The target is a putative nucleotidyltransferase from Acidithiobacillus.

Target sequence: MSTATEVVLQKMKADRLAVCRQLSEDYLQIAREKLLPSLIDLFDPDTIWVFGSVARRTATEDSDIDLLIVSGPGLDGVPWLKRQQMAMEAVTQTGMPFGCDIIVWTESEWKKEMRGCNGIQRECLRNNEVIYER

Starting nanobody (VHH), numbered sequentially rather than by an antibody scheme: EVQLVESGGGLVQAGGSLRLSCAASGFELDRSPTTWYRQAPGKEREWVAAIARSGISFYADSVKGRFTISRDNSKNTVYLQMNSLKPEDTAVYYCNVYERHKGRDRGEYWGQGTQVTVSS

Computed backbone of the complex, before any changes:
């Protein structure tokens, strides 16, 4: 069953995977250059993770970059919802060329959610990339 | 030795203004976020405003549009300009920073607080 059709289909799959890998790398580079400095200045974070399709190297032109920030302690008293709003304001001011989904947790919130094994933390554990660490 | 000293509190009539200062020594305020909190008698301490390392500022909804946080790096001082004060703004105001050291535990520092009293 190794027909010429099967060879063409395998080549098309490989070509598509290469495109998704390159786009994902481009997303990561742009985030490092344009977005990370603002997020670091704002949250003084311990860690910034990328997860989702960019981390898996399967991003398409319609993909968002998904970020999770473990914030430094200086903003621990800021309510959770307000921290997410602060992150989205930074995205807006930066002028990112693609969608960005950001979650900001304190260290204690991150540790608590790790024990709960929620879907976002499980995704970060499975298919993730640290793009900033103190 | 890191020290934070708040000042500028006092008694003021409703509608009035005060400017609080948080002067730091032994720590450069442009190296971490600086945050103002307040605590009224019998209440939990609540967040008021924050200024990021970059100078971008953020406010609790209850003070947005009335309070302005700013930083003067040459004086190593963060300010809280409080306008249109209301009796419900009455509290002890504190500034807070975390000093982060490479390879060490973080240091949390609070000032002694400055009393703000707004009379009707």
């Amino acid at each position: 069953m190794s027909t010429a059709t099967e060879v063409v289909l395998q080549k098309m799959k490989a070509d598509r995977l290469a495109v998704c890998r390159q786009l994902s790398e481009d997303y990561l580079q742009i985030a490092r250059e344009k977005l990370l400095p603002s997020l670091i200045d704002l949250f003084d974070p311990d860690t910034i993770w990328v997860f989702g399709s960019v981390a898996r190297r399967t991003a398409t032109e319609d993909s968002d970059i998904d970020l999770l920030i473990v914030s430094g302690p200086g903003l621990d008293g800021v309510p959770w919802l307000k921290r997410q709003q602060m992150a989205m304001e930074a995205v807006t001011q930066t002028g990112m060329p693609f969608g960005c989904d950001i979650i900001v947790w304190t260290e204690s919130e991150w540790k608590k959610e790790m024990r709960g094994c929620n879907g976002i933390q499980r995704e970060c554990l499975r298919n993730n990339e640290v793009i900033y660490e103190r | 030795e890191v020290q934070l000293v708040e000042s500028g509190g006092g008694l003021v009539q409703a509608g009035g203004s005060l400017r609080l200062s948080c002067a730091a020594s032994g720590f450069e305020l442009d190296r971490s976020p600086t945050t103002w909190y307040r605590q009224a008698p019998g209440k939990e301490r609540e967040w008021v405003a924050a200024i990021a390392r970059s100078g971008i500022s953020f406010y609790a909804d209850s003070v947005k549009g009335r309070f302005t946080i700013s930083r003067d790096n040459s004086k190593n001082t963060v300010y809280l300009q409080m306008n249109s004060l209301k009796p419900e703004d009455t509290a002890v105001y504190y500034c807070n920073v975390y000093e982060r050291h490479k390879g060490r535990d973080r240091g949390e520092y609070w000032g002694q607080g400055t009393q703000v009293t707004v009379s009707s």

All structures and outcomes here come from computed predictions of the interface, and none from measurement.

Trial 1 makes R53Y in CDR2 and Y98N in CDR3 of the starting nanobody, the first parent, and the variant is predicted to bind worse. One substitution trades a positive charge for an aromatic ring, and the other trades a ring for a small amide. Neither design has a reliable placement on the target, so contacts cannot explain the difference.

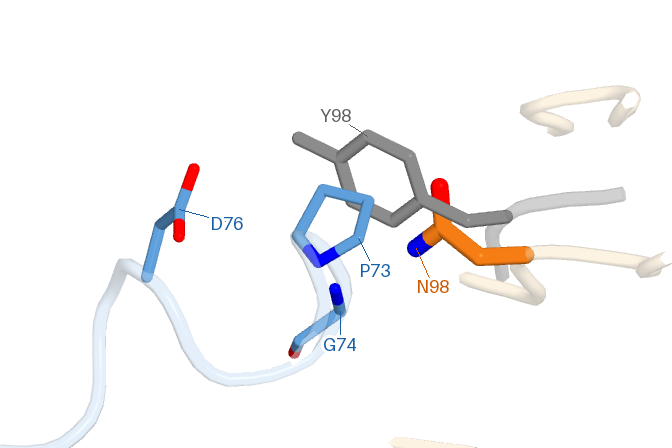
Y98N near target Pro73, Gly74 and Asp76, with the old side chain in gray, the new one in orange and target residues in blue. Each close-up shows one of several predicted models, with close polar atoms joined by dashes; a bond that most other predictions lack is treated as absent in the text.

Trial 2 pairs S54R with R100T, and predicted binding is reduced. In effect, an arginine moves from CDR3 to CDR2 while the net charge stays the same. The binding mode is still uncertain, leaving no structural explanation, and the starting design remains the parent.

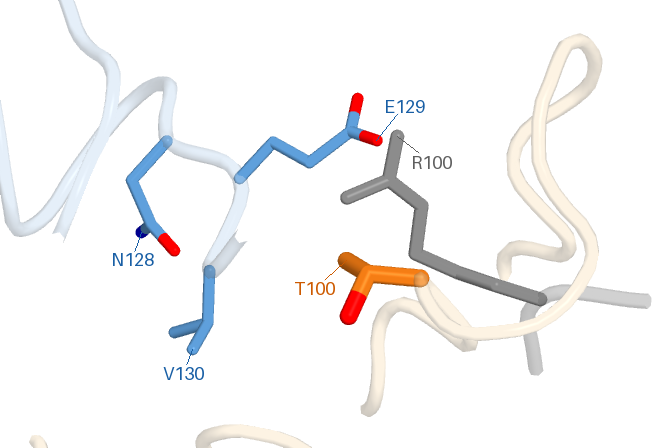
R100T near target Asn128, Glu129 and Val130, with the old binder laid onto the new pose.

Trial 3 introduces I56R and Y98V, and the design is predicted to bind better. A defined interface now appears: binder Arg56 hydrogen-bonds to Gln93 on a target helix, and binder Val98 rests against the target loop at Pro73 and Gly74. A compact nonpolar side chain may fit this loop more easily than tyrosine, while arginine offers reach and hydrogen-bond donors that isoleucine lacks. Their effects cannot be separated, and both pass into the new parent.

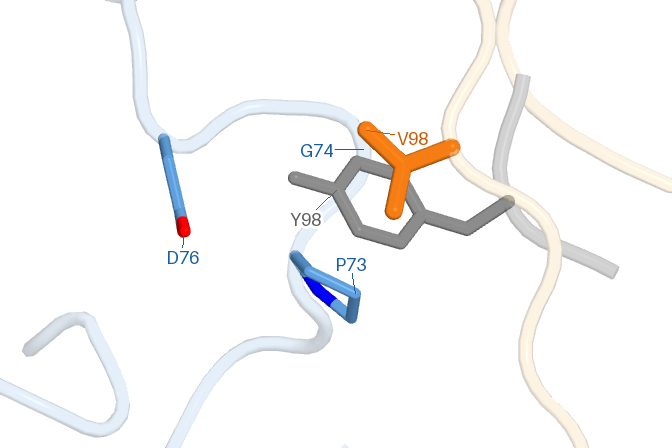
Y98V beside target Pro73, Gly74 and Asp76.

Trial 4 combines F58H and R100Y, and predicted binding is greatly reduced. In the parent, binder Phe58 covers the hydrophobic side chains of target Leu42 and Met86. Binder Arg100 forms salt bridges with target Asp44 and Asp46 and a hydrogen bond to the Asp44 backbone, although it also lies near the like-charged target Arg134. Histidine is more polar than phenylalanine, and tyrosine cannot form salt bridges, so either change could explain why the variant has no dependable pose.

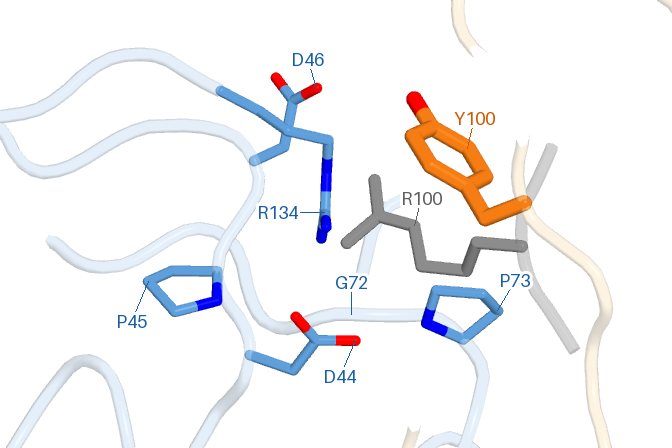
R100Y among target Asp44, Asp46, Pro73 and Arg134.

With R53Q and F58N, the design in trial 5 is predicted to bind worse. Binder Arg53 makes a salt bridge with target Asp44 and a hydrogen bond to the backbone of target Ile40, whereas Gln53 only grazes target Asp41. Binder Asn58 keeps the contact with target Met86 but gives up Leu42, and binder Pro33 comes away from target Leu75. Both the lost charge pair and the thinner packing may contribute.

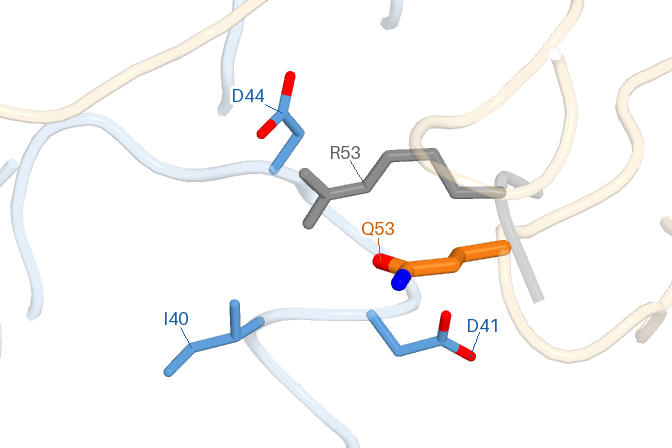
R53Q beside target Ile40, Asp41 and Asp44.

Trial 6 makes F58L, V98I and R100P, and the variant is predicted to bind much worse. It can no longer be placed with confidence. Leucine and isoleucine preserve hydrophobic character but alter the shapes presented to target Leu42 and Met86 and to target Pro73 and Gly74, respectively. Proline removes the salt bridges of binder Arg100 and restricts the CDR3 backbone, a plausible cause that this trial does not isolate.

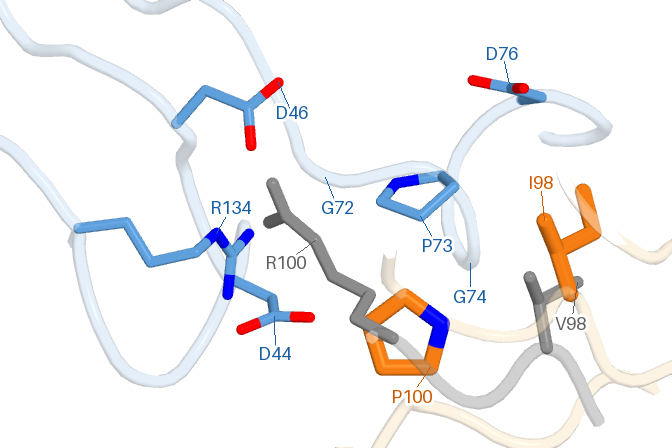
R100P and V98I with target Asp44, Asp46, Pro73, Gly74 and Arg134.

Trial 7 tests R53N with R100K, and predicted binding is sharply reduced. Both binder arginines pair with target Asp44 in the parent, and without them no clear pose emerges. Asparagine is short and neutral. Lysine keeps the charge but lacks arginine's flat array of hydrogen-bond donors, and a positive charge at binder position 100 appears insufficient to hold this combination in place.

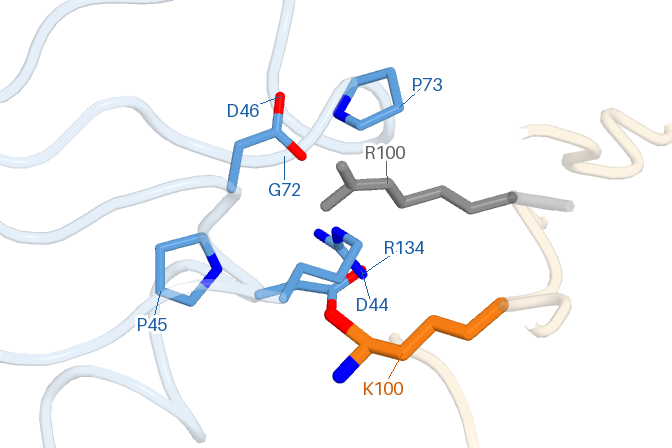
R100K near target Asp44, Asp46, Pro73 and Arg134.

In trial 8, F58R and R106W give a design predicted to bind far worse. The first puts a charge where binder Phe58 meets target Leu42 and Met86, and the second puts a bulky, rigid ring where binder Arg106 lies against target Pro73. Either burial of charge or crowding could be responsible, but the modelled complex is too uncertain to tell.

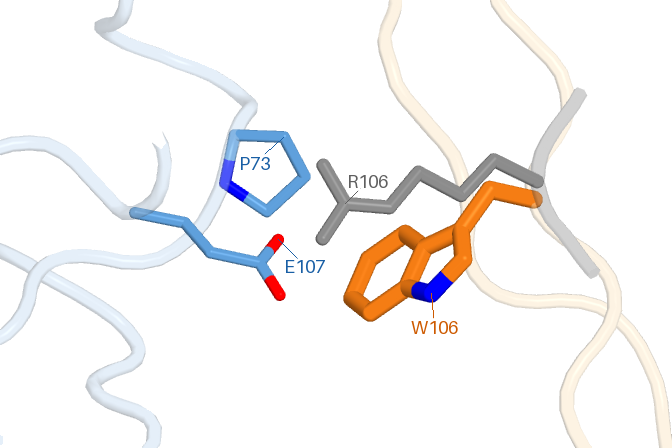
R106W near target Pro73 and Glu107, with the variant laid onto the parent's pose.

Trial 9 brings in A52F and R100D, and predicted binding is greatly reduced. Binder Ala52 only brushes target Asp41, and phenylalanine needs much more room there. Aspartate at binder position 100 would face target Asp44 and Asp46, probably turning attraction into repulsion. These are inferences from the parent, since the variant has no trustworthy pose.

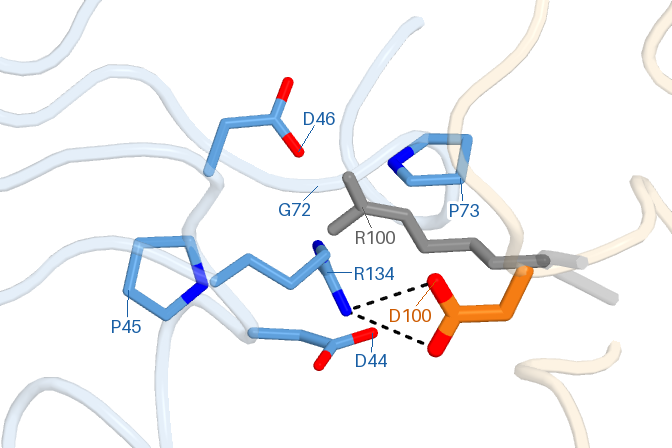
R100D among target Asp44, Asp46, Pro73 and Arg134.

Trial 10 makes S54G and R104G, and predicted binding is improved. The contacts do not explain why. Binder Ser54 hydrogen-bonds to target Asp41 through both backbone and side chain, while Gly54 hardly reaches it, and binder position 104 has no lasting target contact before or after. Glycine may let one of the loops adopt a more suitable shape. Both substitutions are carried forward.

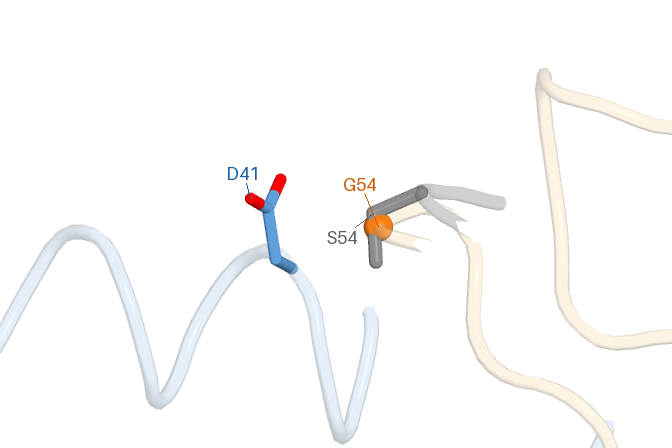
S54G beside target Asp41.

Trial 11 combines L29H in CDR1 with F58N, and the variant is predicted to bind much worse. Binder Asn58 again retains target Met86 and loses Leu42, although binder Arg56 now meets Leu42 and binder Pro33 meets target Asp44. Neither residue at binder position 29 steadily engages the target. These modest shifts do not readily explain so large a drop, and replacing the leucine may also disturb the internal packing of CDR1.

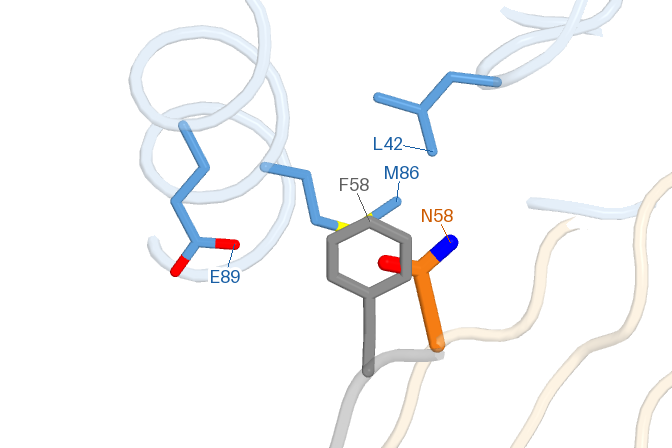
F58N with target Leu42, Met86 and Glu89.

Trial 12 introduces G54S, F58N and R100H, and the design is predicted to bind better, becoming the parent. Restored binder Ser54 regains its hydrogen bonds to target Asp41, while binder Asn58 touches target Met86 without Leu42. Binder His100 gives up arginine's salt bridges but packs against and hydrogen-bonds to both target Asp44 and Arg134. A largely neutral ring that can donate and accept hydrogen bonds may suit this spot between opposite charges.

Elsewhere, binder Tyr37 gains a hydrogen bond to the backbone of target Gly74. Binder Pro33 shifts from target Leu75 to Asp44, binder Ala52 shifts from target Leu42 to Asp41, and binder Arg53 loses its salt bridge. No single substitution can be credited, but F58N is evidently tolerated in this setting.

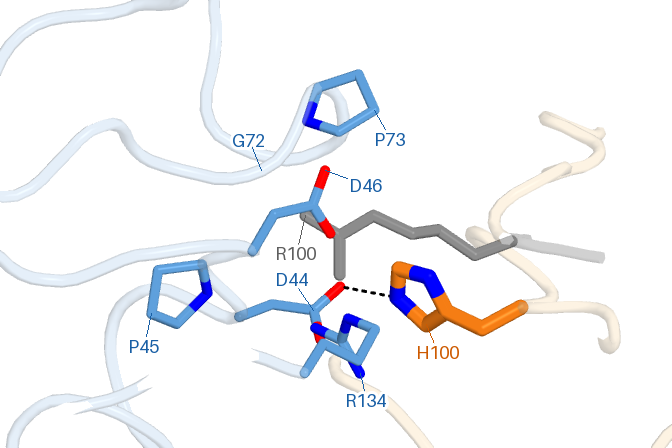
R100H among target Asp44, Asp46, Pro73 and Arg134.

In trial 13, S32G, R106K and E108L are made together, and predicted binding is improved. Binder Glu108 only skims target Pro73 and Gly74, whereas Leu108 packs against the proline ring, a natural partner for a nonpolar side chain. Binder Lys106 keeps arginine's salt bridge to target Asp46 and its contact with Pro73, but drops the bridge to target Glu107. Binder position 32 still has no stable contact, and binder Thr35 gains a hydrogen bond to the target Gly74 backbone. A closer fit around this target loop may account for the gain, and all three substitutions join the parent.

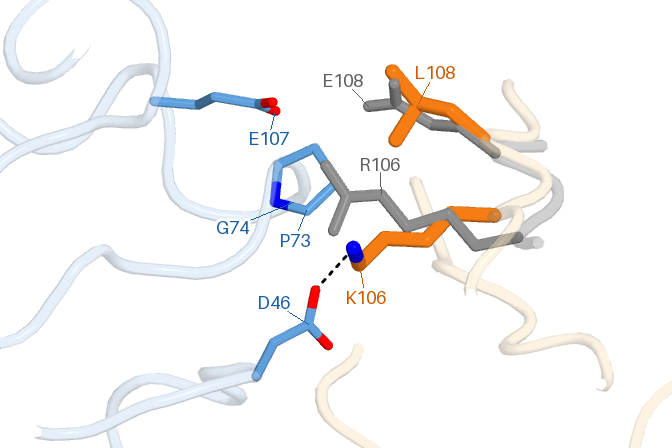
R106K and E108L with target Asp46, Pro73, Gly74 and Glu107.

Trial 14 tests T35Q, S54H and H100Y, and the variant is predicted to bind far worse. Each replaced binder residue makes hydrogen bonds in the parent: Thr35 to target Gly74, Ser54 to target Asp41, and His100 to target Asp44 and Arg134. The replacements can also form hydrogen bonds, but all are larger and may not fit the same geometry. No convincing pose remains.

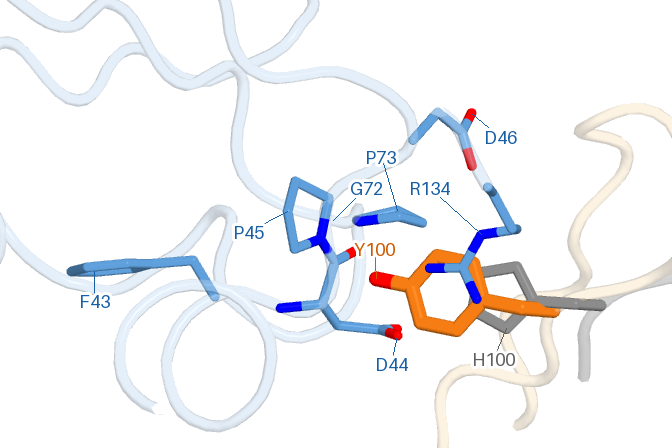
H100Y near target Asp44, Asp46, Pro73 and Arg134, with the variant laid onto the parent's pose.

Trial 15 pairs P33I with R53E, and predicted binding is strongly reduced. In the parent, binder Pro33 sits against target Asp44, and the backbone of binder Arg53 hydrogen-bonds to target Asp41. Glutamate could in principle keep that bond, but it brings negative charge toward an acidic surface, while isoleucine removes proline's constraint on CDR1. Either could underlie the loss of a well-defined complex.

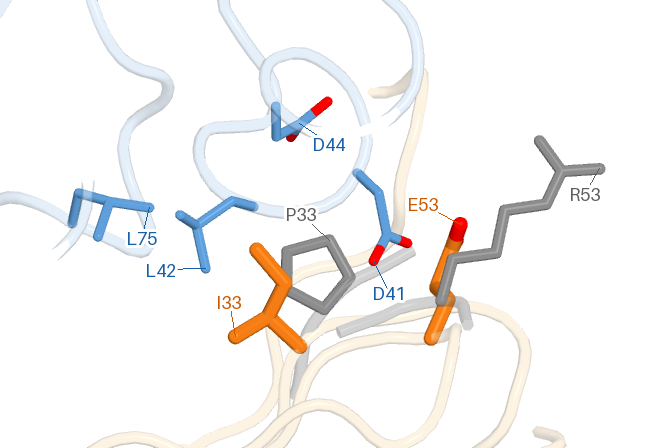
P33I and R53E with target Asp41, Leu42, Asp44 and Leu75.

Trial 16 makes S54N, R56K and N58F, and predicted binding is essentially unchanged. Binder Phe58 spreads across target Leu42, Met86 and Glu89, where asparagine reaches only Met86. Binder Asn54, however, touches target Asp41 without serine's hydrogen bonds, and binder position 56 moves from target Leu42 to Gln93. Binder Ala52 and Arg53 rearrange their contacts, and binder Trp47 leaves target Gly77. Broader packing may offset the lost interactions, and the parent is retained.

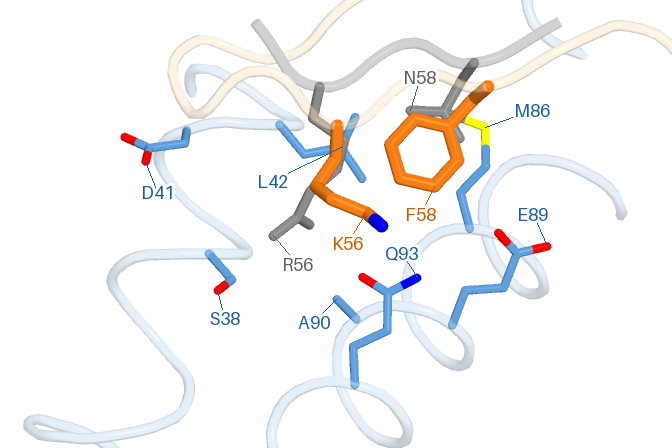
N58F and R56K with target Leu42, Met86, Glu89 and Gln93.

With P33F and R53G, the design in trial 17 is predicted to bind worse. Binder Phe33 reaches target Leu42 and Leu75 as well as Asp44, but binder Gly53 has no persistent contact, and the backbones of binder positions 53 and 54 stop hydrogen-bonding to target Asp41. Binder Arg56 moves from target Leu42 to Ser38 and Asp41, binder Asn58 picks up Leu42, and binder Trp47 loses target Gly77. The added packing seems not to compensate for a looser CDR2 backbone.

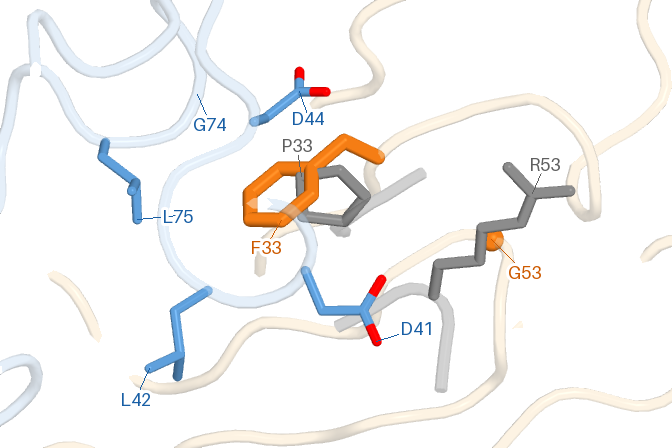
P33F and R53G with target Asp41, Leu42, Asp44 and Leu75.

Trial 18 combines R56H, H100Q and K106V, and predicted binding is greatly reduced. Histidine has less reach than binder Arg56, which lies against target Leu42. Glutamine lacks the ring that binder His100 sets against target Asp44 and Arg134, and valine cannot reproduce the salt bridge from binder Lys106 to target Asp46. The variant's placement is unreliable, so the share of each change is unknown.

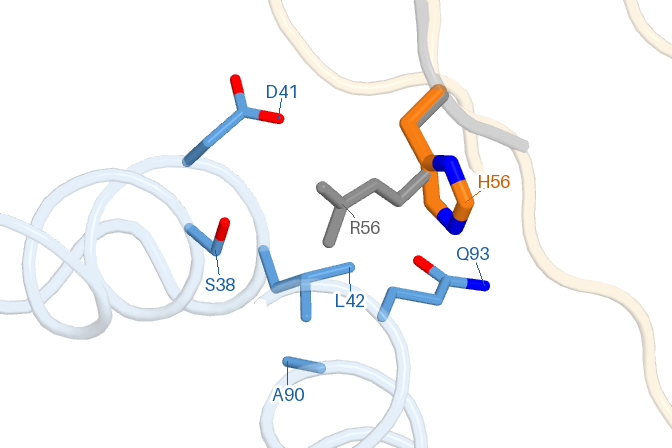
R56H near target Ser38, Asp41, Leu42 and Gln93, with the variant laid onto the parent's pose.

The best design overall comes from trial 13 and carries S32G, I56R, F58N, Y98V, R100H, R104G, R106K and E108L. It has a confidently modelled interface and is predicted to bind far better than the starting nanobody.

Final sequence: EVQLVESGGGLVQAGGSLRLSCAASGFELDRGPTTWYRQAPGKEREWVAAIARSGRSNYADSVKGRFTISRDNSKNTVYLQMNSLKPEDTAVYYCNVVEHHKGGDKGLYWGQGTQVTVSS

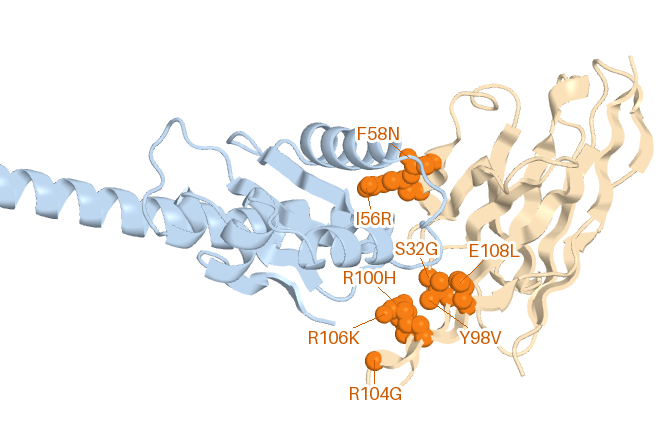
The whole final complex, with the target in pale blue, the binder in pale orange and side chains that differ from the start as orange spheres.

The predictions favor a binder that meets the target's acidic Asp41, Asp44 and Asp46 with hydrogen-bond donors and well-placed positive charge. On the binder, this means the backbone of positions 53 and 54 directed at Asp41, a small residue such as serine at 54, Pro33 against Asp44, and a basic residue at 106 for Asp46. Binder position 100 is best served by histidine between target Asp44 and Arg134, with arginine also workable.

Around target Pro73 and Gly74, they favor aliphatic packing from binder Val98 and Leu108, with hydrogen bonds from binder Thr35 and Tyr37 to the target backbone. At the target's Leu42 and Met86, binder Arg56 supplies a long side chain, and binder position 58 takes phenylalanine or asparagine depending on the accompanying substitutions. Binder Trp47 lies along target Gly77 to Pro79, and binder Tyr59 and Asp61 engage target Lys82, although no trial tests these contacts.

The changes to avoid in the binder are acidic residues at 53 or 100, tyrosine or proline at 100, and added bulk that costs hydrogen bonds to target Asp41. Each appears only alongside other substitutions, so these cautions reflect the combinations that the predictions disfavor.